Computed effects of serial mutations in a nanobody against a Sphingomonas JAB domain-containing protein

The target was a JAB domain-containing protein from Sphingomonas, possibly one domain of a longer chain. The binder was a nanobody, a single antibody domain with three variable loops (CDR1 to CDR3).

Target sequence: MPYAVPSHLASVADARALFGMIADARREIAVIAYLAADHRLIGLDYVVGTRDSVEVAPRLVVSGALRHGARQVVMAHNHPSGDPRPSPADLAHARRLAQALHPIEVRLADQLILAGPATISLRALGLL
Starting binder sequence: QVQLVESGGGLVQAGGSLRLSCAASGSIDEDSITGWYRQAPGKQRELVAAINRRGSTFYADSVKGRFTLSRDNAKNTVYLQMNSLKPEDTAVYYCNVRSVDQYWGQGTQVTVSS

Here is the predicted structure of the unmutated complex.
């Protein structure tokens, strides 16, 4: 049976279940989950990058958030290297994205990094 | 280059079923994600369902439990089985393959009458 996608994202385990489709990719892939205020999943976008980078323009996410009527966004990407540590570029991107979403009253609830079995939450690390 | 051909659309009464196919010609990499989008008149295109090469799937809430994705890697084809169709499912359905590049099919019309 194909991997089932949860209807709400309230925990890292729920987020891991949703984003499992990118965990073992050989390229960096980003998935953007659009959430209602109560964490209900109301939309999903994805971007495929290169072996060692993925670029998600903040305007793509802002546009998606408005289109779906989202109040929160969770973003995830994988590290094919197996190293779950956020790069400086990952951190800079998360900050830019949070800043772009703030004026439209959309919270960047978390950004996750998947590296094989490991999942790192930027919010849990205090980096968001 | 990848070309995508959708088929299986048509007119069906509410409660009926259709199976959409998206056949890809050309090489599709292992990290690609195949998605079905739909666009109803006057509405924005929305993601309906997606499947990766390993068979992991996503379904929009509006279709969950009624639509099922599957794939046949030997034929480079992804299928969307659409059951218990409602008039609200009426739209042009587009196949999309996203890898480093993005490819779109031309779309197939699905019309569900009451």
């Amino acid at each position: 049976m194909p991997y089932a996608v949860p209807s709400h994202l309230a925990s890292v385990a729920d987020a891991r279940a949703l984003f499992g489709m990118i965990a073992d990719a050989r390229r960096e892939i980003a998935v953007i989950a659009y959430l209602a205020a109560d964490h209900r999943l109301i939309g999903l976008d994805y971007v495929v990058g290169t072996r060692d980078s993925v670029e998600v323009a903040p305007r793509l996410v802002v546009s998606g958030a408005l289109r779906h009527g989202a109040r929160q966004v969770v973003m995830a990407h994988n590290h094919p290297s197996g190293d779950p540590r956020p790069s400086p570029a990952d951190l800079a991107h998360a900050r830019r994205l949070a800043q772009a979403l703030h004026p439209i009253e959309v919270r960047l609830a978390d950004q996750l990094i998947l590296a094989g079995p490991a999942t790192i939450s930027l919010r849990a690390l205090g980096l968001l | 280059q990848v070309q995508l051909v959708e088929s299986g659309g048509g007119l069906v009464q509410a409660g009926g079923s259709l199976r959409l196919s998206c056949a890809a010609s050309g090489s599709i990499d292992e990290d690609s994600i195949t998605g079905w989008y739909r666009q109803a008149p006057g509405k924005q295109r929305e993601l309906v369902a997606a499947i990766n090469r390993r068979g992991s799937t996503f379904y929009a809430d509006s279709v969950k439990g009624r639509f099922t994705l599957s794939r046949d890697n030997a034929k480079n084809t992804v299928y969307l089985q659409m059951n218990s169709l409602k008039p609200e499912d009426t739209a042009v359905y587009y196949c999309n393959v996203r890898s480093v590049d993005q490819y779109w099919g031309q779309g197939t019309q699905v019309t569900v009458s009451s």

Residues are numbered sequentially along each chain as shown, not by an antibody scheme. The target site combined an oily surface, including Met21, Ile22, Leu44 and Tyr46, with a polar loop from Asp24 to Arg27 and an N-terminal segment around Tyr3 to Val5. All structures and all statements about binding here came from computation, not experiment, so whether any of these nanobodies binds is unknown. Each mutant was built on the running best, the most favorable design up to that point.

1. The first mutant combined Asn52Phe and Thr57Ile in CDR2 with Val100Ile in CDR3. The starting binder had no dependable modelled pose, so no earlier contacts could be assigned to these residues. What the three mutations did to predicted binding was strengthen it, by a large margin, and the mutant became the running best. Phe52 now lay against target Met21, Leu44 and Tyr46, while Ile57 lightly met Tyr3 and Val5, and Ile100 grazed Arg27, Val48, Gly49 and Thr50. Added oily surface probably suited this largely nonpolar patch, although the three contributions could not be separated.

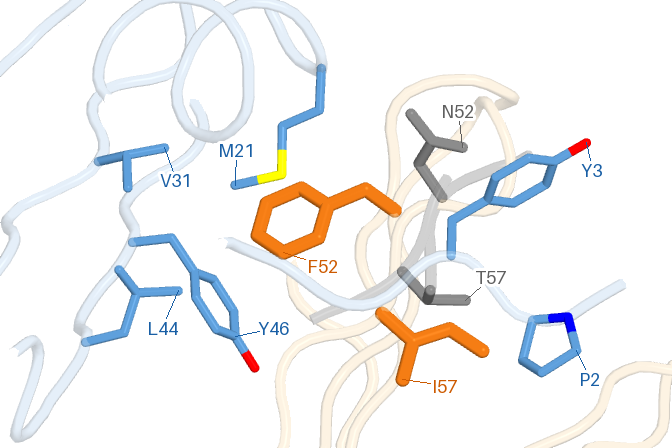
Close-up of Asn52Phe and Thr57Ile, with old side chains in gray, new ones in orange and target residues, including Met21, Leu44 and Tyr46, in blue. The close-ups each come from a single predicted structure, whose polar contacts are dashed; the text follows the consensus of the predictions, so the two can differ.

2. The next mutant carried Asp31Phe in CDR1 and Arg54Tyr in CDR2. Asp31 had contacted target Ala25, Arg26 and Arg27 and hydrogen-bonded to the backbone of both arginines; Arg54 had formed a salt bridge with target Asp24. Next to the running best, the double mutant was predicted to bind the target far worse, and it was dropped. No reliable pose remained from which to read new contacts. Both mutations removed a charge that had faced an opposite one, a plausible cause, but the pair did not show which loss mattered.

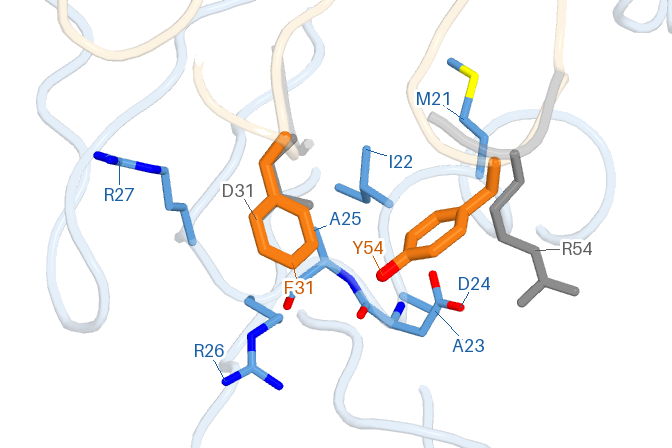
Close-up of Asp31Phe and Arg54Tyr, with the variant laid onto the earlier design's pose, near target Asp24, Ala25, Arg26 and Arg27.

3. Ser99Gln and Ile100Thr were introduced together in CDR3. Ser99 had only grazed target Val48, and Ile100 had made light contact with Arg27, Val48, Gly49 and Thr50. For this mutant, predicted binding probably deteriorated, and strongly; the running best was retained. Gln99 still only brushed Val48, whereas Thr100 hydrogen-bonded to Arg27. Elsewhere, binder Asp29 lost its packing against Arg27, Tyr37 its hydrogen bond to Tyr46, and Ala50 its contact with Tyr46. The new polar contact presumably did not repay these losses.

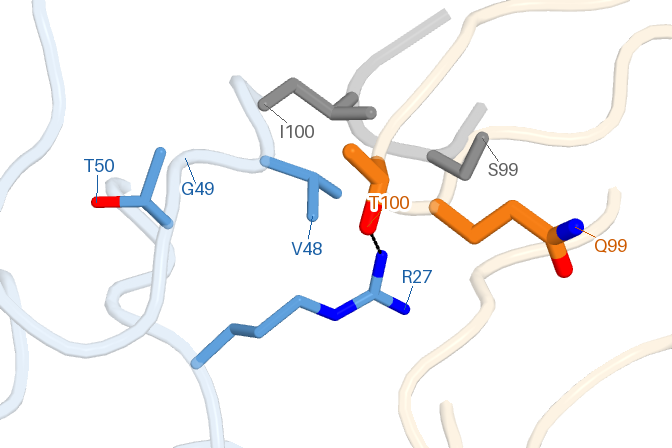
Close-up of Ser99Gln and Ile100Thr near target Arg27, Val48, Gly49 and Thr50.

4. Ser56Ile was tested alone in CDR2, where Ser56 had packed against target Tyr3 and Met21. When Ile56 was put into the binder, predicted affinity for the target fell, plainly though not drastically, and the mutation was not kept. Ile56 touched the same two residues. Binder Arg53 gained a contact with Asp24, but Arg54 lost its packing there and Asp29 lost its packing on Arg27. The extra bulk may have disturbed the loop, though the contacts did not settle the matter.

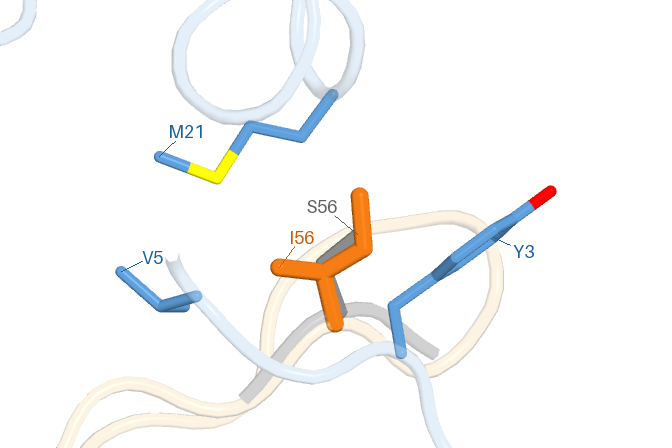
Close-up of Ser56Ile near target Tyr3, Val5 and Met21.

5. Asp31Glu, Phe52Trp and Phe58Tyr were combined. In the running best, Asp31 held the Ala25 to Arg27 loop, Phe52 lay on Met21, Leu44 and Tyr46, and Phe58 (CDR2) covered Leu41, Gly43 and Leu44. What this triple mutation did to predicted binding was weaken it, to a plain degree, so the running best stood. Glu31 kept its hydrogen bond to the backbone of Arg26 but not that of Arg27. Trp52 exchanged Leu44 for Ile22, and Tyr58 touched Val5 and Leu44. Binder Arg98 gained a salt bridge with Asp45, while Asp29 lost its packing on Arg27 and Tyr37 its hydrogen bond to Tyr46. No single mutation could be blamed.

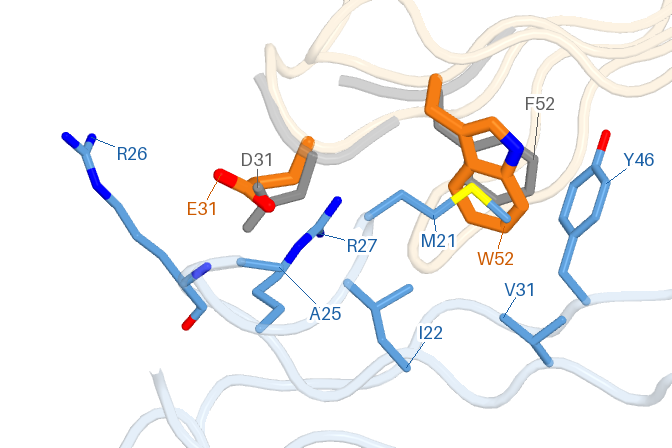
Close-up of Asp31Glu and Phe52Trp near target residues including Met21, Ile22, Arg26, Arg27 and Tyr46.

6. Ile100Arg was made alone in CDR3, replacing a side chain in light contact with Arg27, Val48, Gly49 and Thr50. Next to the running best, the mutant was predicted to bind the target far worse, and it was set aside. Arg100 sat close to target Arg27, and the whole modelled pose shifted; Asp31 lost its hydrogen bond to the Arg26 backbone. Swapping an oily side chain for a positive charge beside another positive charge was probably unfavorable.

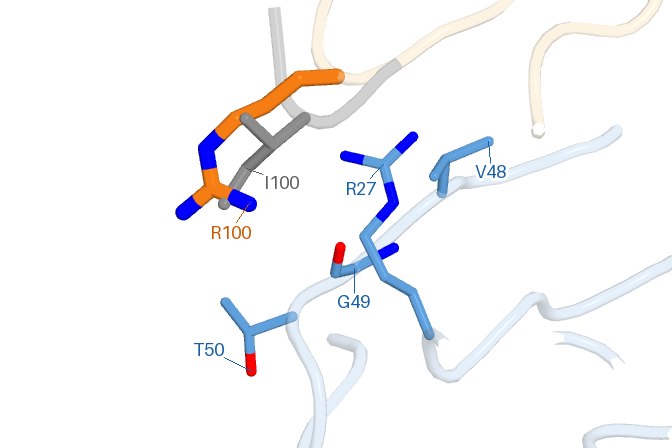
Close-up of Ile100Arg near target Arg27, Val48, Gly49 and Thr50.

7. Arg54Val, again a single mutation, removed the CDR2 side chain that had formed a salt bridge with target Asp24. For this mutant, predicted binding probably improved, by a plain margin, and Val54 was carried forward. Yet Val54 made no steady contact, and neighboring Arg53 also lost a salt bridge with Asp24. The contacts therefore did not explain the gain; they suggested only that the Arg54 salt bridge was dispensable.

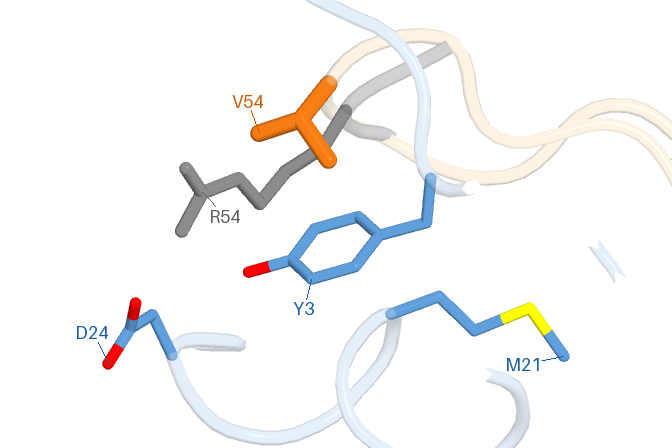
Close-up of Arg54Val near target Tyr3, Met21 and Asp24.

8. Asp29Trp in CDR1 was paired with Val54Met in CDR2. Asp29 had packed against target Arg27 and formed a salt bridge with it, while Val54 had lacked steady contact. When both mutations were put into the binder, predicted affinity for the target fell sharply, and Val54 and Asp29 were retained. The model no longer offered a trustworthy pose. Loss of the negative charge facing Arg27 was a likely contributor, but Val54Met was not tested separately.

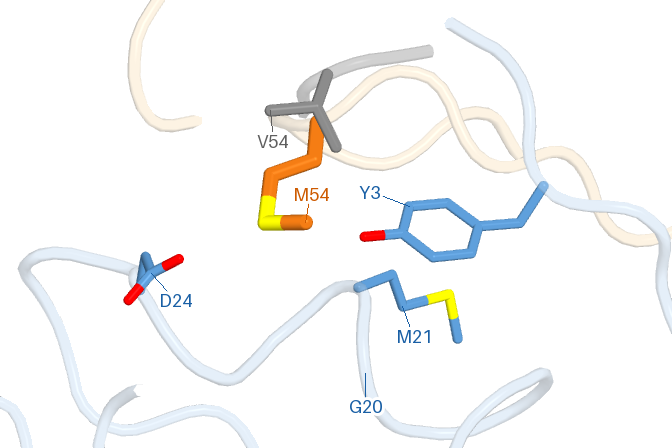
Close-up of Val54Met near target Tyr3, Gly20, Met21 and Asp24.

9. Phe58Ile altered the CDR2 residue that had packed on target Leu41, Gly43 and Leu44. What this single mutation did to predicted binding was weaken it severely, and Phe58 stayed. Ile58 reached Met21, Leu44 and Tyr46 instead. Binder Gln44 lost contact with target Arg67, and binder Leu47 with target Leu44. Ile58 was still oily, so the loss probably reflected the missing aromatic ring and its broader surface.

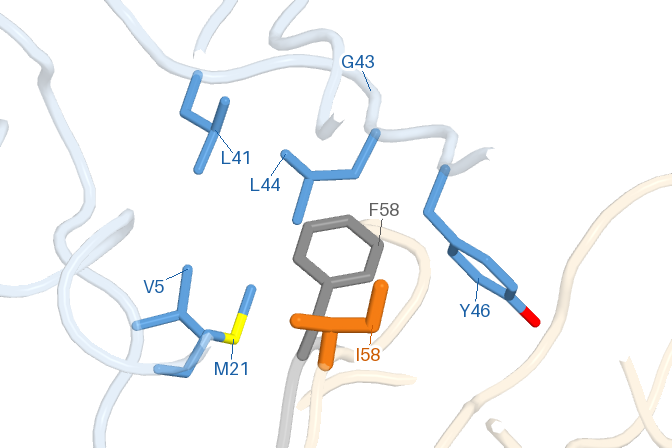
Close-up of Phe58Ile near target residues including Met21, Leu41, Gly43, Leu44 and Tyr46.

10. Ala50Trp and Arg53His in CDR2 were combined with Ile100Asp in CDR3. Ala50 had packed on target Tyr46, Arg53 had contacted Ala25 and hydrogen-bonded to the Asp24 backbone, and Ile100 had packed on Arg27 and Gly49. Next to the running best, the triple mutant was predicted to bind the target far worse and was discarded. No credible pose was left to show new contacts. A large ring at position 50 may have been too bulky, but the three effects were inseparable.

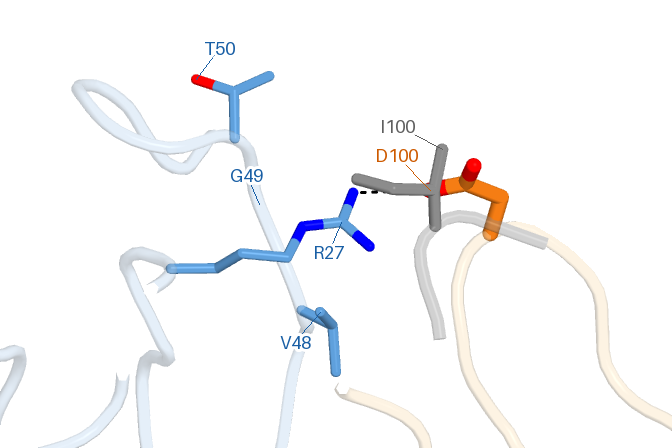
Close-up of Ile100Asp near target Arg27, Val48, Gly49 and Thr50.

11. Asp29Pro was joined by Arg98Lys and Ser99Arg in CDR3. Asp29 had paired with target Arg27, Arg98 had packed on Tyr46, and Ser99 had touched Val48 lightly. For this mutant, predicted binding probably deteriorated by a large margin, leaving the running best unchanged. Pro29 made no steady contact, Lys98 only grazed Leu44, Asp45 and Tyr46, and Arg99 brushed Tyr46 and Val48. The pose shifted, and binder Glu30 lost its salt bridge with Arg26. Losing charge pairs with the target's arginines probably contributed, without isolating any one mutation.

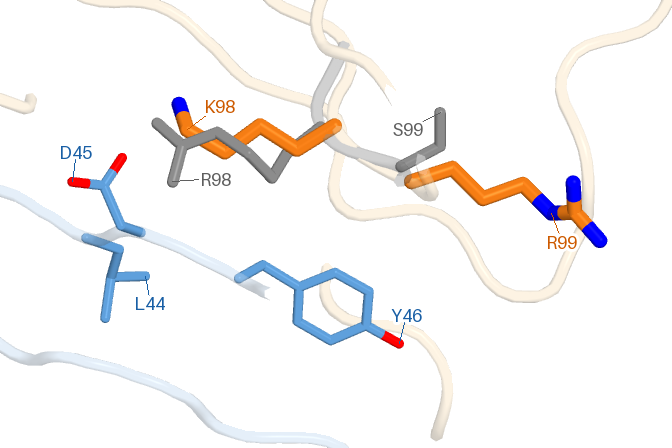
Close-up of Arg98Lys and Ser99Arg, with the old binder laid onto the new pose, near target Leu44, Asp45 and Tyr46.

12. Ser56Gly in CDR2 was paired with Asn96Ser in CDR3. Ser56 had packed on target Tyr3 and Met21; Asn96 had no steady contact. When the two mutations were put into the binder, predicted affinity for the target rose markedly, and the mutant became the running best. Gly56 only skimmed Tyr3, Val5 and Met21, and Ser96 still touched nothing steadily. However, new backbone-to-backbone hydrogen bonds joined Gly55 to Tyr3 and Ile57 to Val5. The smaller residue at 56 may have let the loop settle closer, but Asn96Ser could not be excluded as a contributor.

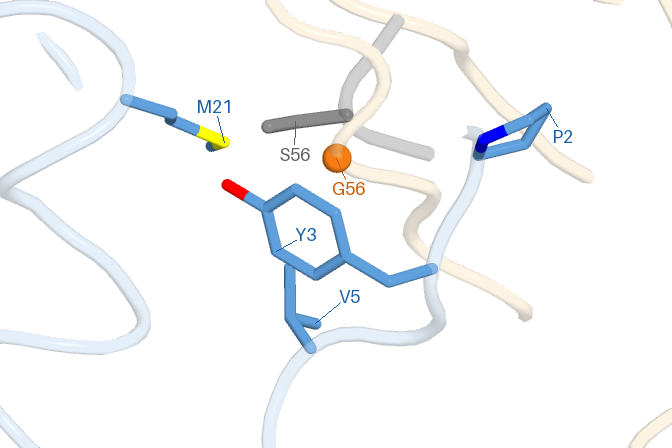
Close-up of Ser56Gly near target Pro2, Tyr3, Val5 and Met21.

13. Ala50Trp, Ile57Met and Ser99Asp were introduced together. Ala50 had packed on target Tyr46, Ile57 had shared backbone hydrogen bonds with Tyr3 and Val5, and Ser99 had lightly touched Val48. What the triple mutation did to predicted binding was weaken it greatly, and none of it was kept. The pose became too uncertain to assign contacts. Trp50 again brought much more bulk than alanine, a possible but unisolated cause.

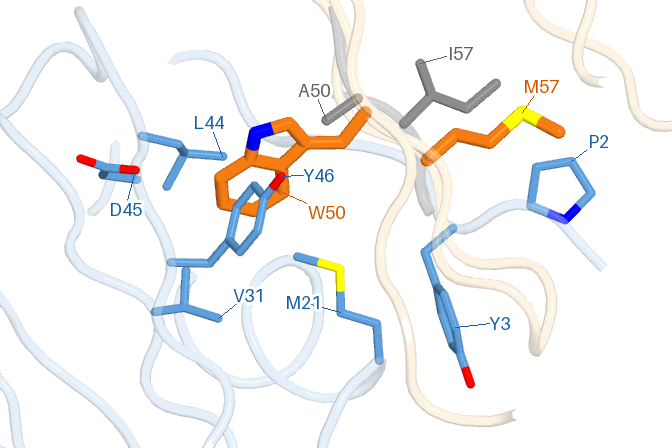
Close-up of Ala50Trp and Ile57Met near target residues including Tyr3, Met21, Leu44 and Tyr46.

14. Asp29Asn and Asp31Asn changed two CDR1 acids to their neutral, similarly sized counterparts. Asp29 had formed a salt bridge with target Arg27, and Asp31 had packed on Ala25 and hydrogen-bonded to the backbone of Arg26 and Arg27. Next to the running best, the double mutant was predicted to bind the target far worse, so both aspartates remained. No reliable pose survived. Because size barely changed, loss of negative charge near the arginines was the likely reason, shared between two positions.

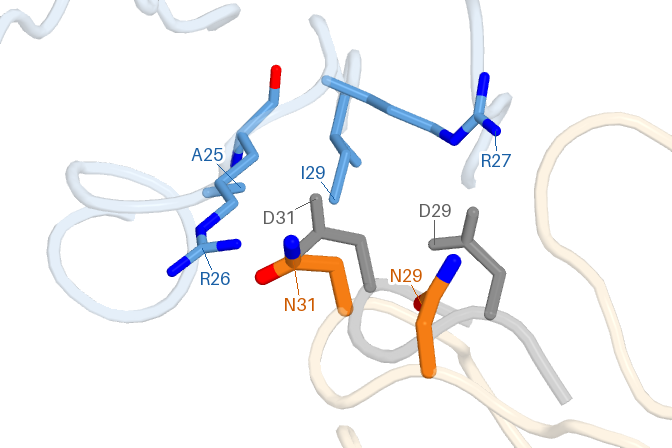
Close-up of Asp29Asn and Asp31Asn, with the variant laid onto the earlier design's pose, near target Ala25, Arg26, Arg27 and Ile29.

15. Tyr59Phe removed one hydroxyl from a CDR2 residue that had only grazed target Ala4. For this mutant, predicted binding probably persisted about unchanged, and Tyr59 was left in place. Phe59 made no steady contact, while binder Gln44 packed on Arg67. A side chain so peripheral probably had little to lose.

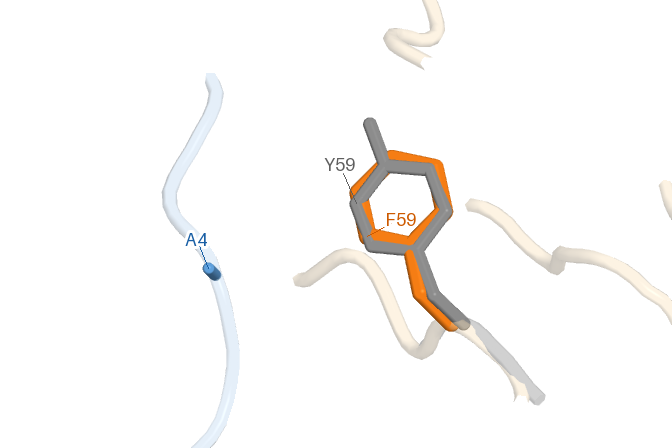
Close-up of Tyr59Phe near target Ala4.

16. Gly56Thr in CDR2 was combined with Ile100Glu in CDR3. Gly56 had skimmed target Tyr3, Val5 and Met21, and Ile100 had grazed Val48, Gly49 and Thr50. When both mutations were put into the binder, predicted affinity for the target fell steeply, and the running best was kept. Thr56 packed on Met21 and Glu100 on Arg27 and Thr50, but Phe52 lost Ile22 and Val31, and Ile57 lost its backbone hydrogen bond with Val5. Added bulk at 56 and charge at 100 were both plausible causes.

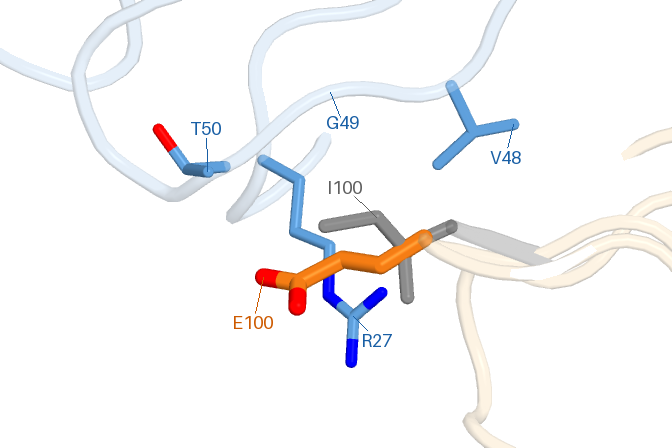
Close-up of Ile100Glu near target Arg27, Val48, Gly49 and Thr50.

17. Glu30Gln in CDR1 was paired with Ile57Trp in CDR2. Glu30 had formed a salt bridge with target Arg26, and Ile57 had held Tyr3 and Val5 through backbone hydrogen bonds. What this pair did to predicted binding was weaken it by a large margin, and it was rejected. Gln30 still packed on Arg26, without the salt bridge. Trp57 spread over Leu18, Met21, Val31, Leu44 and Tyr46, but Phe52 lost Leu44, Phe58 lost Val5, and Gly55 lost its hydrogen bond with Tyr3. The large new side chain probably displaced its neighbors, though the lost charge may also have counted.

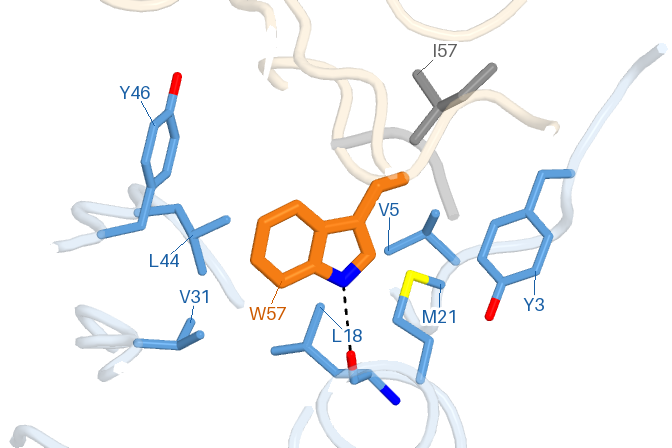
Close-up of Ile57Trp near target residues including Tyr3, Val5, Leu18, Met21 and Tyr46.

The overall best was therefore the Ser56Gly and Asn96Ser mutant, which also carried Asn52Phe, Arg54Val, Thr57Ile and Val100Ile. It was predicted to bind far better than the starting binder, with a well-defined modelled interface.

Final binder sequence: QVQLVESGGGLVQAGGSLRLSCAASGSIDEDSITGWYRQAPGKQRELVAAIFRVGGIFYADSVKGRFTLSRDNAKNTVYLQMNSLKPEDTAVYYCSVRSIDQYWGQGTQVTVSS

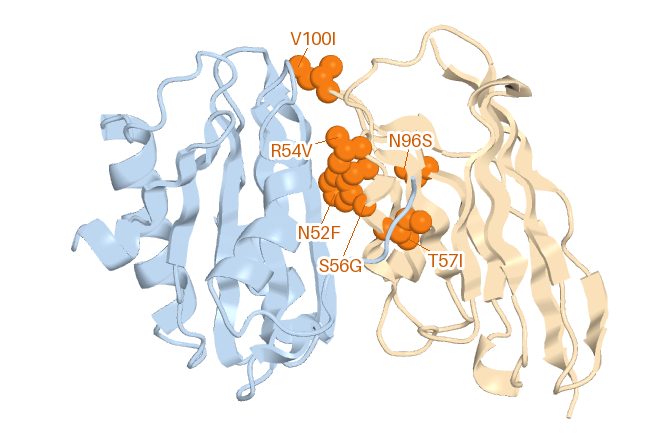
The whole final complex, with the target in pale blue, the binder in pale orange and the side chains that differ from the start as orange spheres.

What this target wanted from a binder, according to the predictions, was an oily CDR2 beside an acidic CDR1. At position 52, a large aromatic side chain covered Met21, Ile22, Val31, Leu44 and Tyr46. Position 58 favored phenylalanine, since isoleucine alone was much worse. Position 57 appeared to need a modest oily residue whose backbone could pair with Tyr3 and Val5; methionine and tryptophan appeared only in failed combinations. Position 56 favored a small residue, with isoleucine alone unfavorable and glycine present in the best design. Position 50 probably needed to stay small against Tyr46.

In CDR1, negative charges at 29, 30 and 31 faced Arg26 and Arg27. The predictions favored keeping all three, although every replacement there was tested alongside another mutation. Position 100 favored an oily side chain: arginine alone was strongly unfavorable, and threonine, aspartate and glutamate all occurred in poor combinations. A salt bridge to Asp24 from position 54 was not required, as valine was preferred to arginine. The main things to avoid were bulk at 50 and 56, charge at 100 and loss of the CDR1 acids. New contacts alone were a poor guide, because several mutants gained them while losing predicted affinity.